A glutamate juts from the start of a helix, beside a proline-rich loop, on the surface of an N-acetylmuramoyl-L-alanine amidase from Halobacteroidaceae. This protein is the target of a 93-residue helical minibinder.

Target sequence: MIAIWKGIVVHHSASPDVSANKIDRWHREKGWKGVGYHFVIRANGDIEPARNFESAGTHARGRNQNYIGICLTGDFTKHPPTPEQISSLIHLTKGIKSRWGAEKIEKHHKNCLGPMFPWDFFIQAV

Starting binder: SRDERRIRELLRESERLLESGASAADLYLVLKRIRAVMQGLPDPRPEDIPDNIKRSSEPILRFIAGQWFRYIRDLIESGRLREAIEEVRRQQQ

The predicted pose of the binder on its target:
């Protein structure tokens, strides 16, 4: 297994706050191989490991092999993320950059996360 | 309603705290209280602040709290605060 991480892709679940295990169940019910993200950040800021950190994800076509997938629970087209979630995301992102030099930080696509996610602020903080 | 009046009071407090240059911890506590009212929970205490928030930098906490205060203000101004409270509580069931 080669853990060469170029970057991070940030997602939201587009749902209420739910556990990584619940997301795994939802994905399996859709016929997928379970949760595709490496980490889930809960509304209270807890970081739940999900997919094996050293395995490729199933969260972003074309980037699964080299990008860590981080999912915040919530729908940021409807409300902002919690301060706890942003604090945890920044901390986790800095740790990943420090450990693996994963310099690229991306959204799934430009319309992902929604307008209430403070993307520019997050990028400046990491 | 009582909940809506309480949230309006807390939002006014947030405005005073921002104007006075209060700490990000003070702003966070006000936000936590707003969220507790929406959830139908008791007021949180200062000692209940999570460790990851205690480790966050002041500018980050201040910015995010401000985003939430604007969100709550928008709910009030658009007449959607009661609906948001009801939805939050429905999701807890």

None of these binders has been made or assayed; all structures and binding effects are computed. Each candidate carries replacements in the binder and is compared with the reference, the best design so far.

## Candidate 1

Does p.Ala65Val make the binder stick better to the target?

Prediction: Yes, much better. Neither side chain at this helix 4 position touches the target steadily, and binder Lys32 loses its salt bridge to target Glu84, so the contacts do not explain the gain. This becomes the reference.

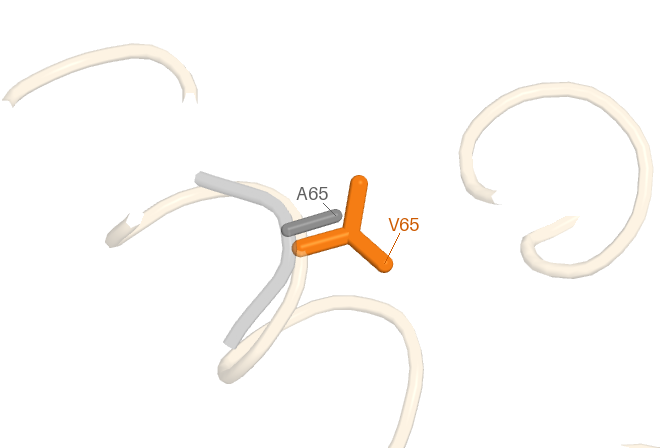
The p.Ala65Val site, with no target residue close enough to draw; close-ups show old side chains gray, new ones orange and target residues blue. In every panel, a dashed line is a polar contact in that particular model; the text goes by what most predictions agree on, which may be fewer bonds.

## Candidate 2

Would the p.Tyr28Arg variant bind less well than the reference?

Prediction: Yes, far less well. In helix 2, binder Tyr28 rests on target Pro83 and Glu84 and hydrogen-bonds to the glutamate. With arginine, no reliable complex emerges. A complementary charge apparently cannot stand in for the ring.

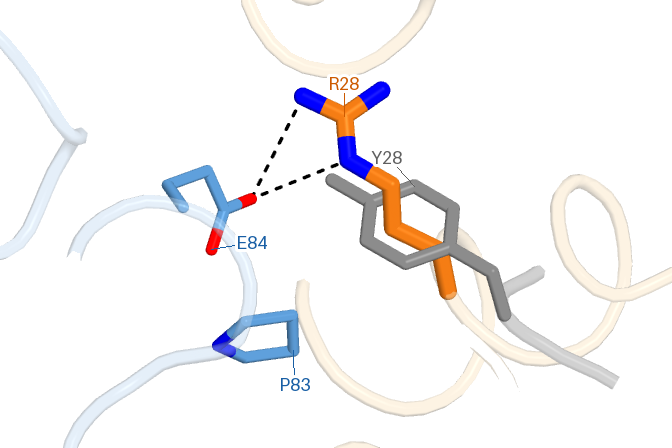
Replacement p.Tyr28Arg with target Pro83 and Glu84.

## Candidate 3

What's the likely effect of p.Phe63Leu?

Prediction: Likely a loss in binding. Binder Phe63, in helix 4, spans target Pro118 and Phe121, whereas the smaller leucine reaches only Phe121. Giving up the proline contact may be the cost.

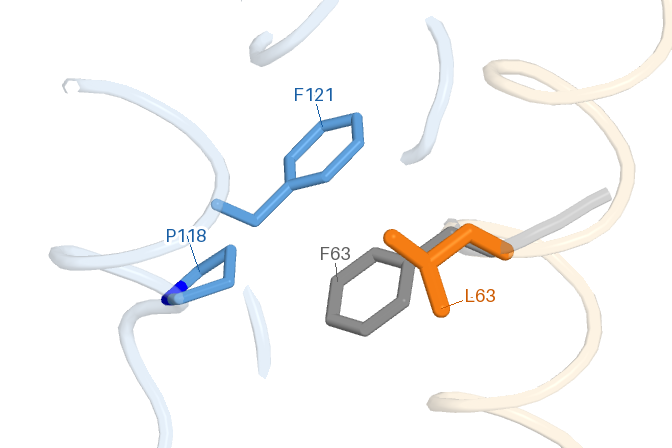
Replacement p.Phe63Leu with target Pro118 and Phe121.

## Candidate 4

For binding, is p.Phe63Met/p.Trp68Leu an upgrade or a downgrade?

Prediction: A large downgrade, with no dependable binding pose. Besides removing the Phe63 ring, it removes binder Trp68, which covers target Pro80 through Pro83 and hydrogen-bonds to the Pro81 backbone. Leucine cannot form that bond, but the two replacements cannot be judged separately.

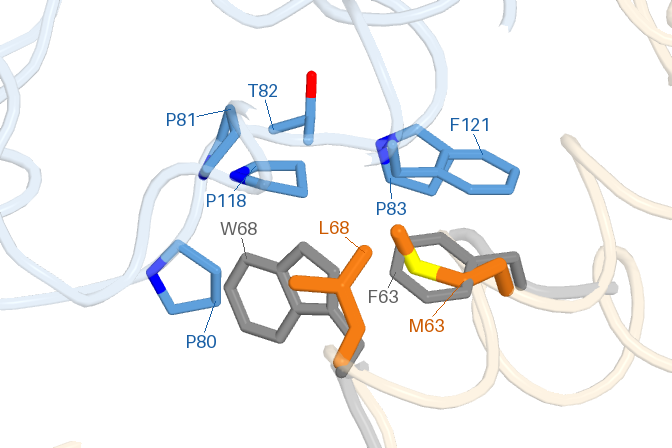
Replacements p.Phe63Met/p.Trp68Leu with target Pro80 through Pro83, Pro118 and Phe121.

## Candidate 5

Does p.Leu31Lys strengthen the binder's hold?

Prediction: No, it weakens it greatly. Binder Leu31, in helix 2, lies against target Pro83; with lysine, the binder cannot be placed with confidence. This nonpolar contact probably accommodates a charge poorly.

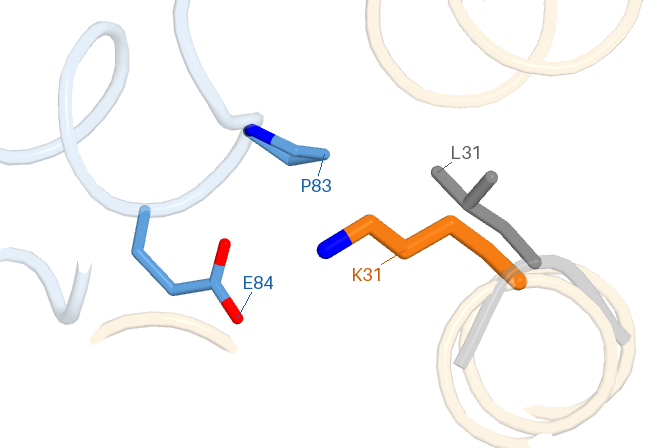
Replacement p.Leu31Lys with target Pro83 and Glu84.

## Candidate 6

Would p.Asn52His bind less well than the reference?

Prediction: No, about as well. Binder Asn52, in helix 3, hydrogen-bonds to target Ser88 and makes a backbone hydrogen bond with Ser87; histidine only grazes Ser87. Binder Ile53 leaves target Pro83, while the Lys32 salt bridge returns, perhaps compensating. The reference stays.

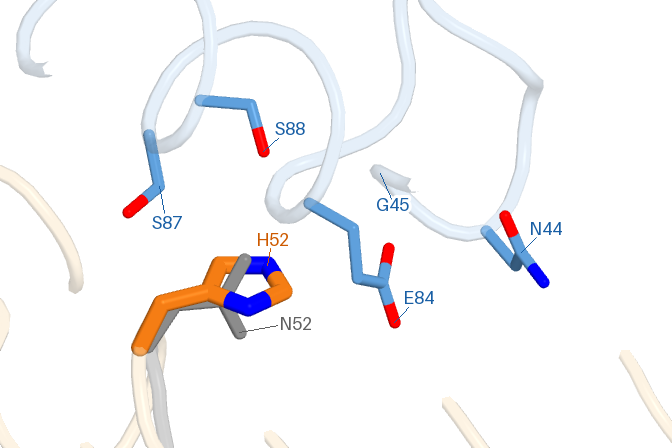
Replacement p.Asn52His with target Glu84, Ser87 and Ser88.

## Candidate 7

What should we expect from p.Tyr28Leu/p.Gln91Arg?

Prediction: Likely a large loss, leaving no trustworthy pose. Leucine lacks the ring and hydroxyl that binder Tyr28 offers target Pro83 and Glu84. Binder Gln91, in helix 5, touches target Pro16 in the reference. Losing tyrosine again is suggestive, but either replacement could be responsible.

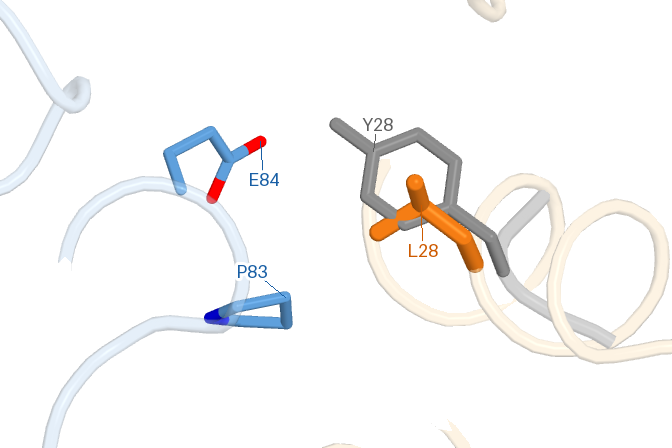
Replacement p.Tyr28Leu with target Pro83 and Glu84.

## Candidate 8

Is p.Gln67Glu an upgrade or a downgrade?

Prediction: A large downgrade. Binder Gln67, in helix 4, nestles against target Pro80 and Pro118 and hydrogen-bonds to the Met116 backbone. Glutamate, though similar in shape, keeps no stable contact. Its charge probably suits this largely nonpolar patch badly.

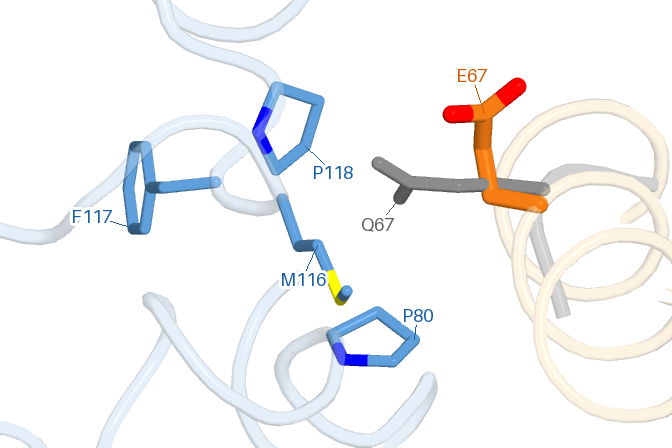
Replacement p.Gln67Glu with target Pro80, Met116 and Pro118.

## Candidate 9

Does p.Ile60Val help the binder stick?

Prediction: Yes, it improves binding. In helix 4, binder Ile60 meets target Phe121 and Ala125; valine keeps Phe121 alone. The shorter side chain may seat more comfortably, though the contacts do not show why. The reference now carries Val60 and Val65.

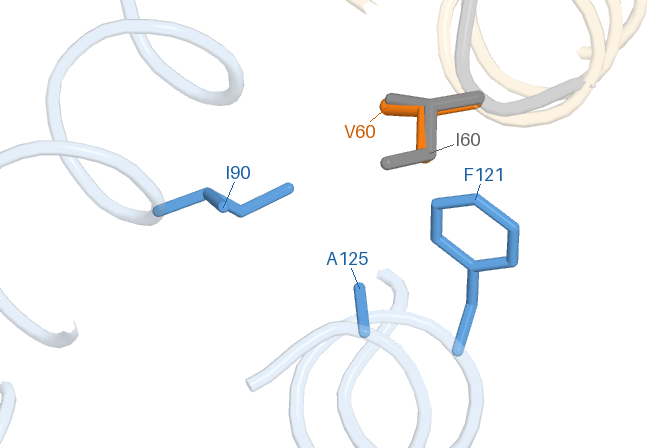
Replacement p.Ile60Val with target Ile90, Phe121 and Ala125.

## Candidate 10

Would p.Ile53Glu bind less well than the reference?

Prediction: Yes, far less well. Binder Ile53, in helix 3, presses against target Pro83 and Glu84. Glutamate loses Pro83 and brings a like charge close to Glu84, so repulsion is a plausible cause. Binder Leu61 takes up contact with Pro83, but Leu31 loses it, and binder Arg35 loses both target Thr82 and its salt bridge to Glu84.

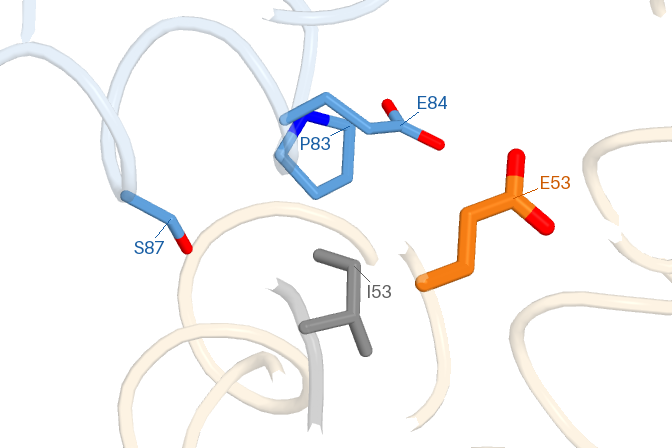
Replacement p.Ile53Glu with target Pro83, Glu84 and Ser87.

## Candidate 11

What's the likely effect of p.Gln67Met?

Prediction: Likely no real change. Methionine keeps target Pro118 but gives up Pro80 and the hydrogen bond to Met116. That bond therefore seems dispensable with an uncharged substitute. The reference retains Gln67.

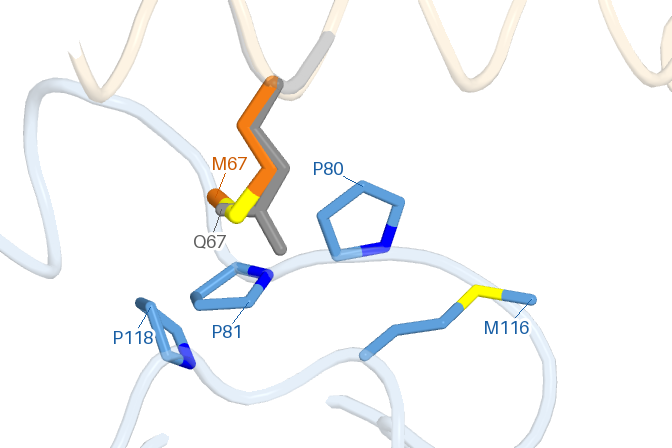
Replacement p.Gln67Met with target Pro80, Met116 and Pro118.

## Candidate 12

For binding, is p.Asn52Phe a step up or down?

Prediction: A step down. Phenylalanine trades the hydrogen bonds of binder Asn52 for packing on target Glu84 and Ser87. Binder Ile53 loses target Pro83 and Glu84, and the salt bridge to Glu84 passes from binder Arg35 to Lys32. The bulky ring may crowd out its neighbor.

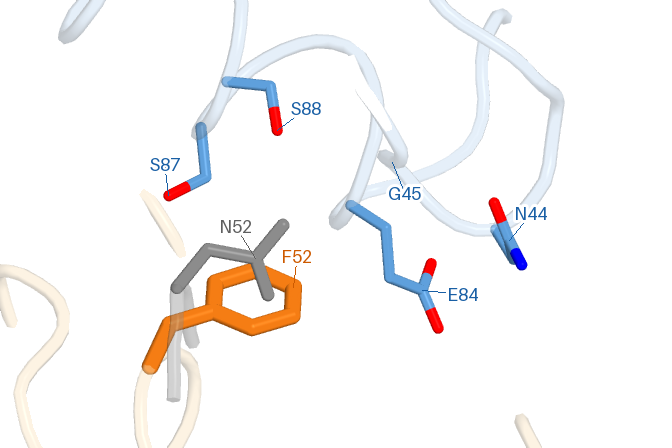
Replacement p.Asn52Phe with target Glu84, Ser87 and Ser88.

## Candidate 13

Does p.Phe63Glu make the binder stick better?

Prediction: No, binding stays roughly where it was, and Phe63 is kept. In the current reference, binder Phe63 touches only target Phe121, and glutamate does the same. Unlike the earlier leucine, it has no Pro118 contact to lose, which may explain the difference.

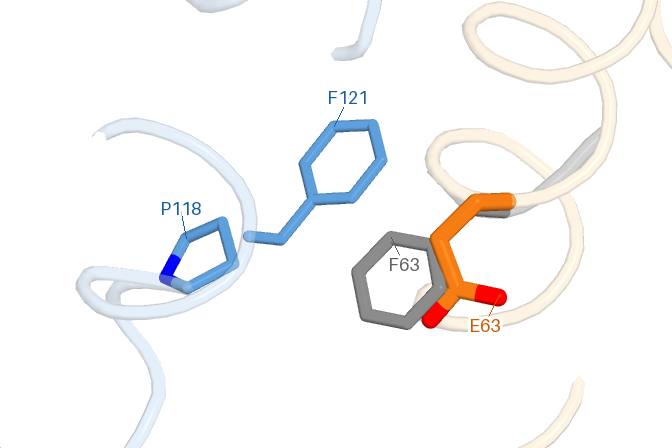
Replacement p.Phe63Glu with target Pro118 and Phe121.

## Candidate 14

Would p.Pro50Gln/p.Ser56Ala bind less well than the reference?

Prediction: Yes, far less well, with no convincing complex. Both positions lie in binder loops: Pro50 brushes target Glu84, and Ser56 hydrogen-bonds to target Ser87. Losing the proline's rigidity or the serine's hydroxyl could matter, but neither is tested alone.

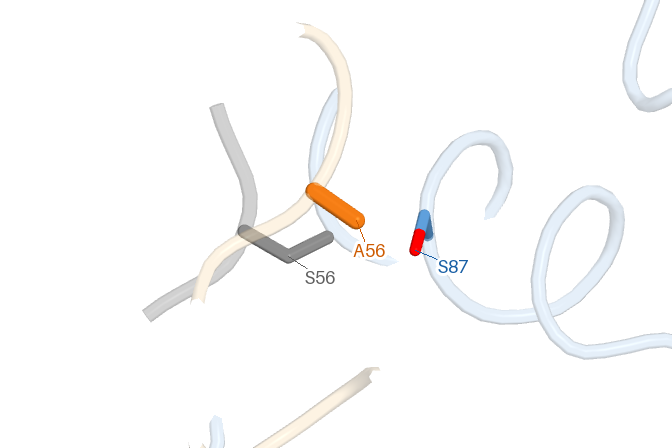
Replacement p.Ser56Ala with target Ser87.

## Candidate 15

What is p.Tyr71Met likely to do?

Prediction: Likely weaken binding. Binder Tyr71, in helix 4, lies across target His79, Pro80 and Met116 and hydrogen-bonds to the Lys78 backbone. Methionine keeps only His79. Binder Trp68 shifts from target Pro83 toward His79, binder Ile64 leaves target Phe121, and binder Gln67 loses its hydrogen bond, suggesting that tyrosine steadies the whole helix.

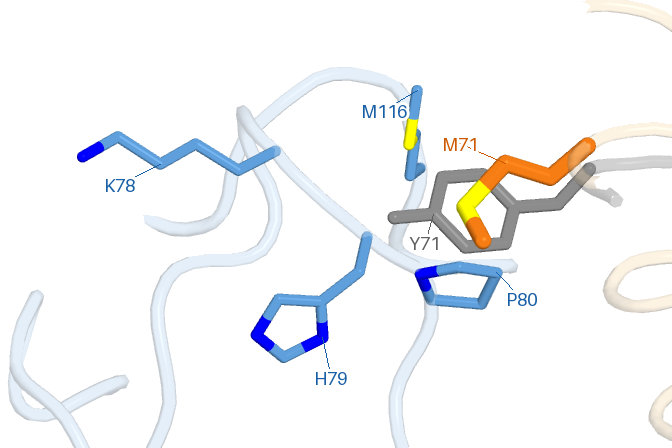
Replacement p.Tyr71Met with target Lys78, His79, Pro80 and Met116.

## Candidate 16

Is p.Gln67Arg an upgrade or a downgrade?

Prediction: A large downgrade. Like methionine, arginine keeps only target Pro118, so lost contacts alone cannot explain the drop. Taken with glutamate, it suggests that this position dislikes charge of either sign.

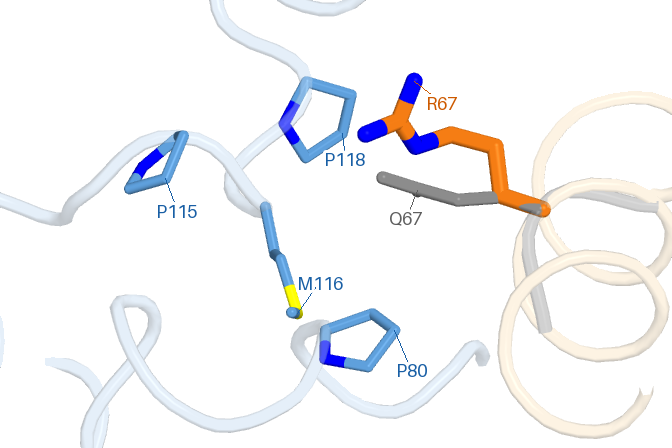
Replacement p.Gln67Arg with target Pro80, Met116 and Pro118.

## Candidate 17

Does p.Ile64Val improve binding?

Prediction: No, binding is about the same. Binder Ile64, in helix 4, contacts target Pro83, Ile86 and Phe121. Valine drops Phe121, and the backbone hydrogen bond between binder Asn52 and target Ser87 lapses. Neither seems essential, and the reference stays.

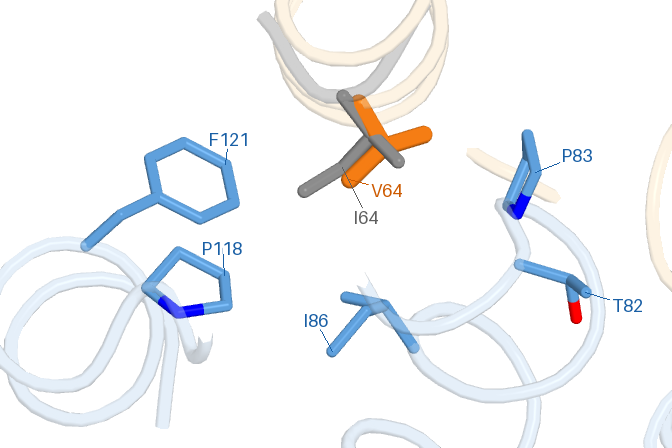
Replacement p.Ile64Val with target Pro83, Ile86 and Phe121.

## Candidate 18

Would p.Asn52Ile/p.Ile64Ala bind less well than the reference?

Prediction: No, it would bind better. Binder Ile52 swaps asparagine's hydrogen bonds for packing against target Glu84, Ser87 and Ser88. Binder Ala64 keeps target Pro83 but gives up Ile86 and Phe121. Together they may fit the target helix more closely, though neither can be credited alone. Both are carried forward.

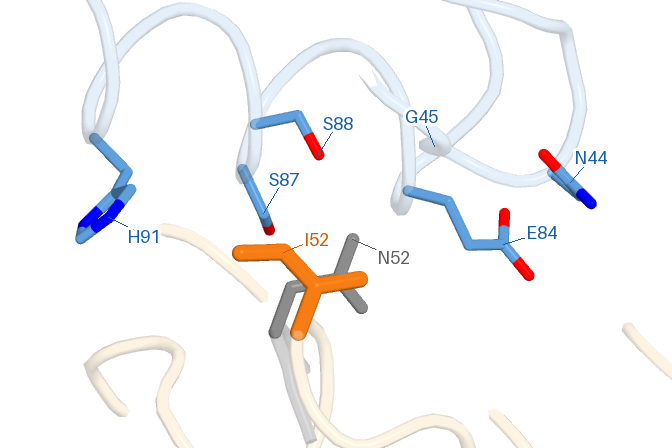
Replacement p.Asn52Ile with target Glu84, Ser87, Ser88 and His91.

## What this target wants

The best design overall is p.Asn52Ile/p.Ile60Val/p.Ile64Ala/p.Ala65Val. It is predicted to bind far better than the start, with a confidently modelled interface in which binder Val65 now touches target Pro83.

Final binder: SRDERRIRELLRESERLLESGASAADLYLVLKRIRAVMQGLPDPRPEDIPDIIKRSSEPVLRFAVGQWFRYIRDLIESGRLREAIEEVRRQQQ

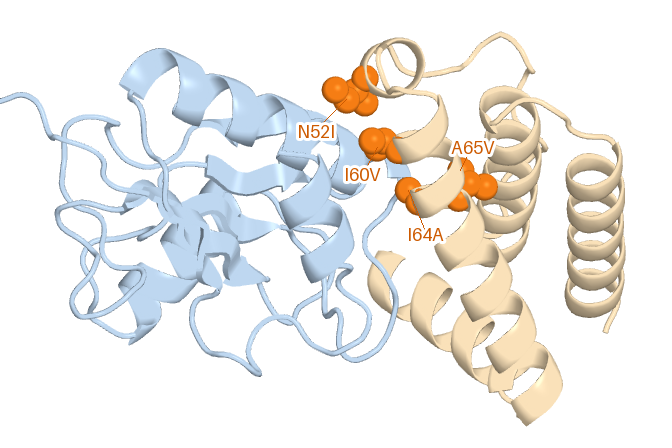
The final complex, target pale blue and binder pale orange, with side chains that differ from the start as orange spheres.

The predictions favor a nonpolar cradle around target Pro83, built from binder Tyr28, Leu31, Ile53, Ala64 and Val65. Target Glu84 pairs with the hydroxyl of binder Tyr28 and the charge of Arg35. Farther along that helix, binder Ile52 packs closely and Ser56 hydrogen-bonds to target Ser87.

On the target's proline-rich loop, the predictions favor aromatic side chains that also hydrogen-bond to the backbone: binder Tyr71 and, on less direct evidence, Trp68. Binder position 67 does best uncharged, as glutamine or methionine. Against target Phe121, valine outperforms isoleucine at binder position 60, while phenylalanine is a sound choice at 63, although glutamate is tolerated there.

The predictions disfavor arginine at binder position 28, lysine at 31, glutamate at 53, either charge at 67, and phenylalanine at 52. Extra contact is not automatically a benefit, since the best design has smaller side chains at 60 and 64 than the start.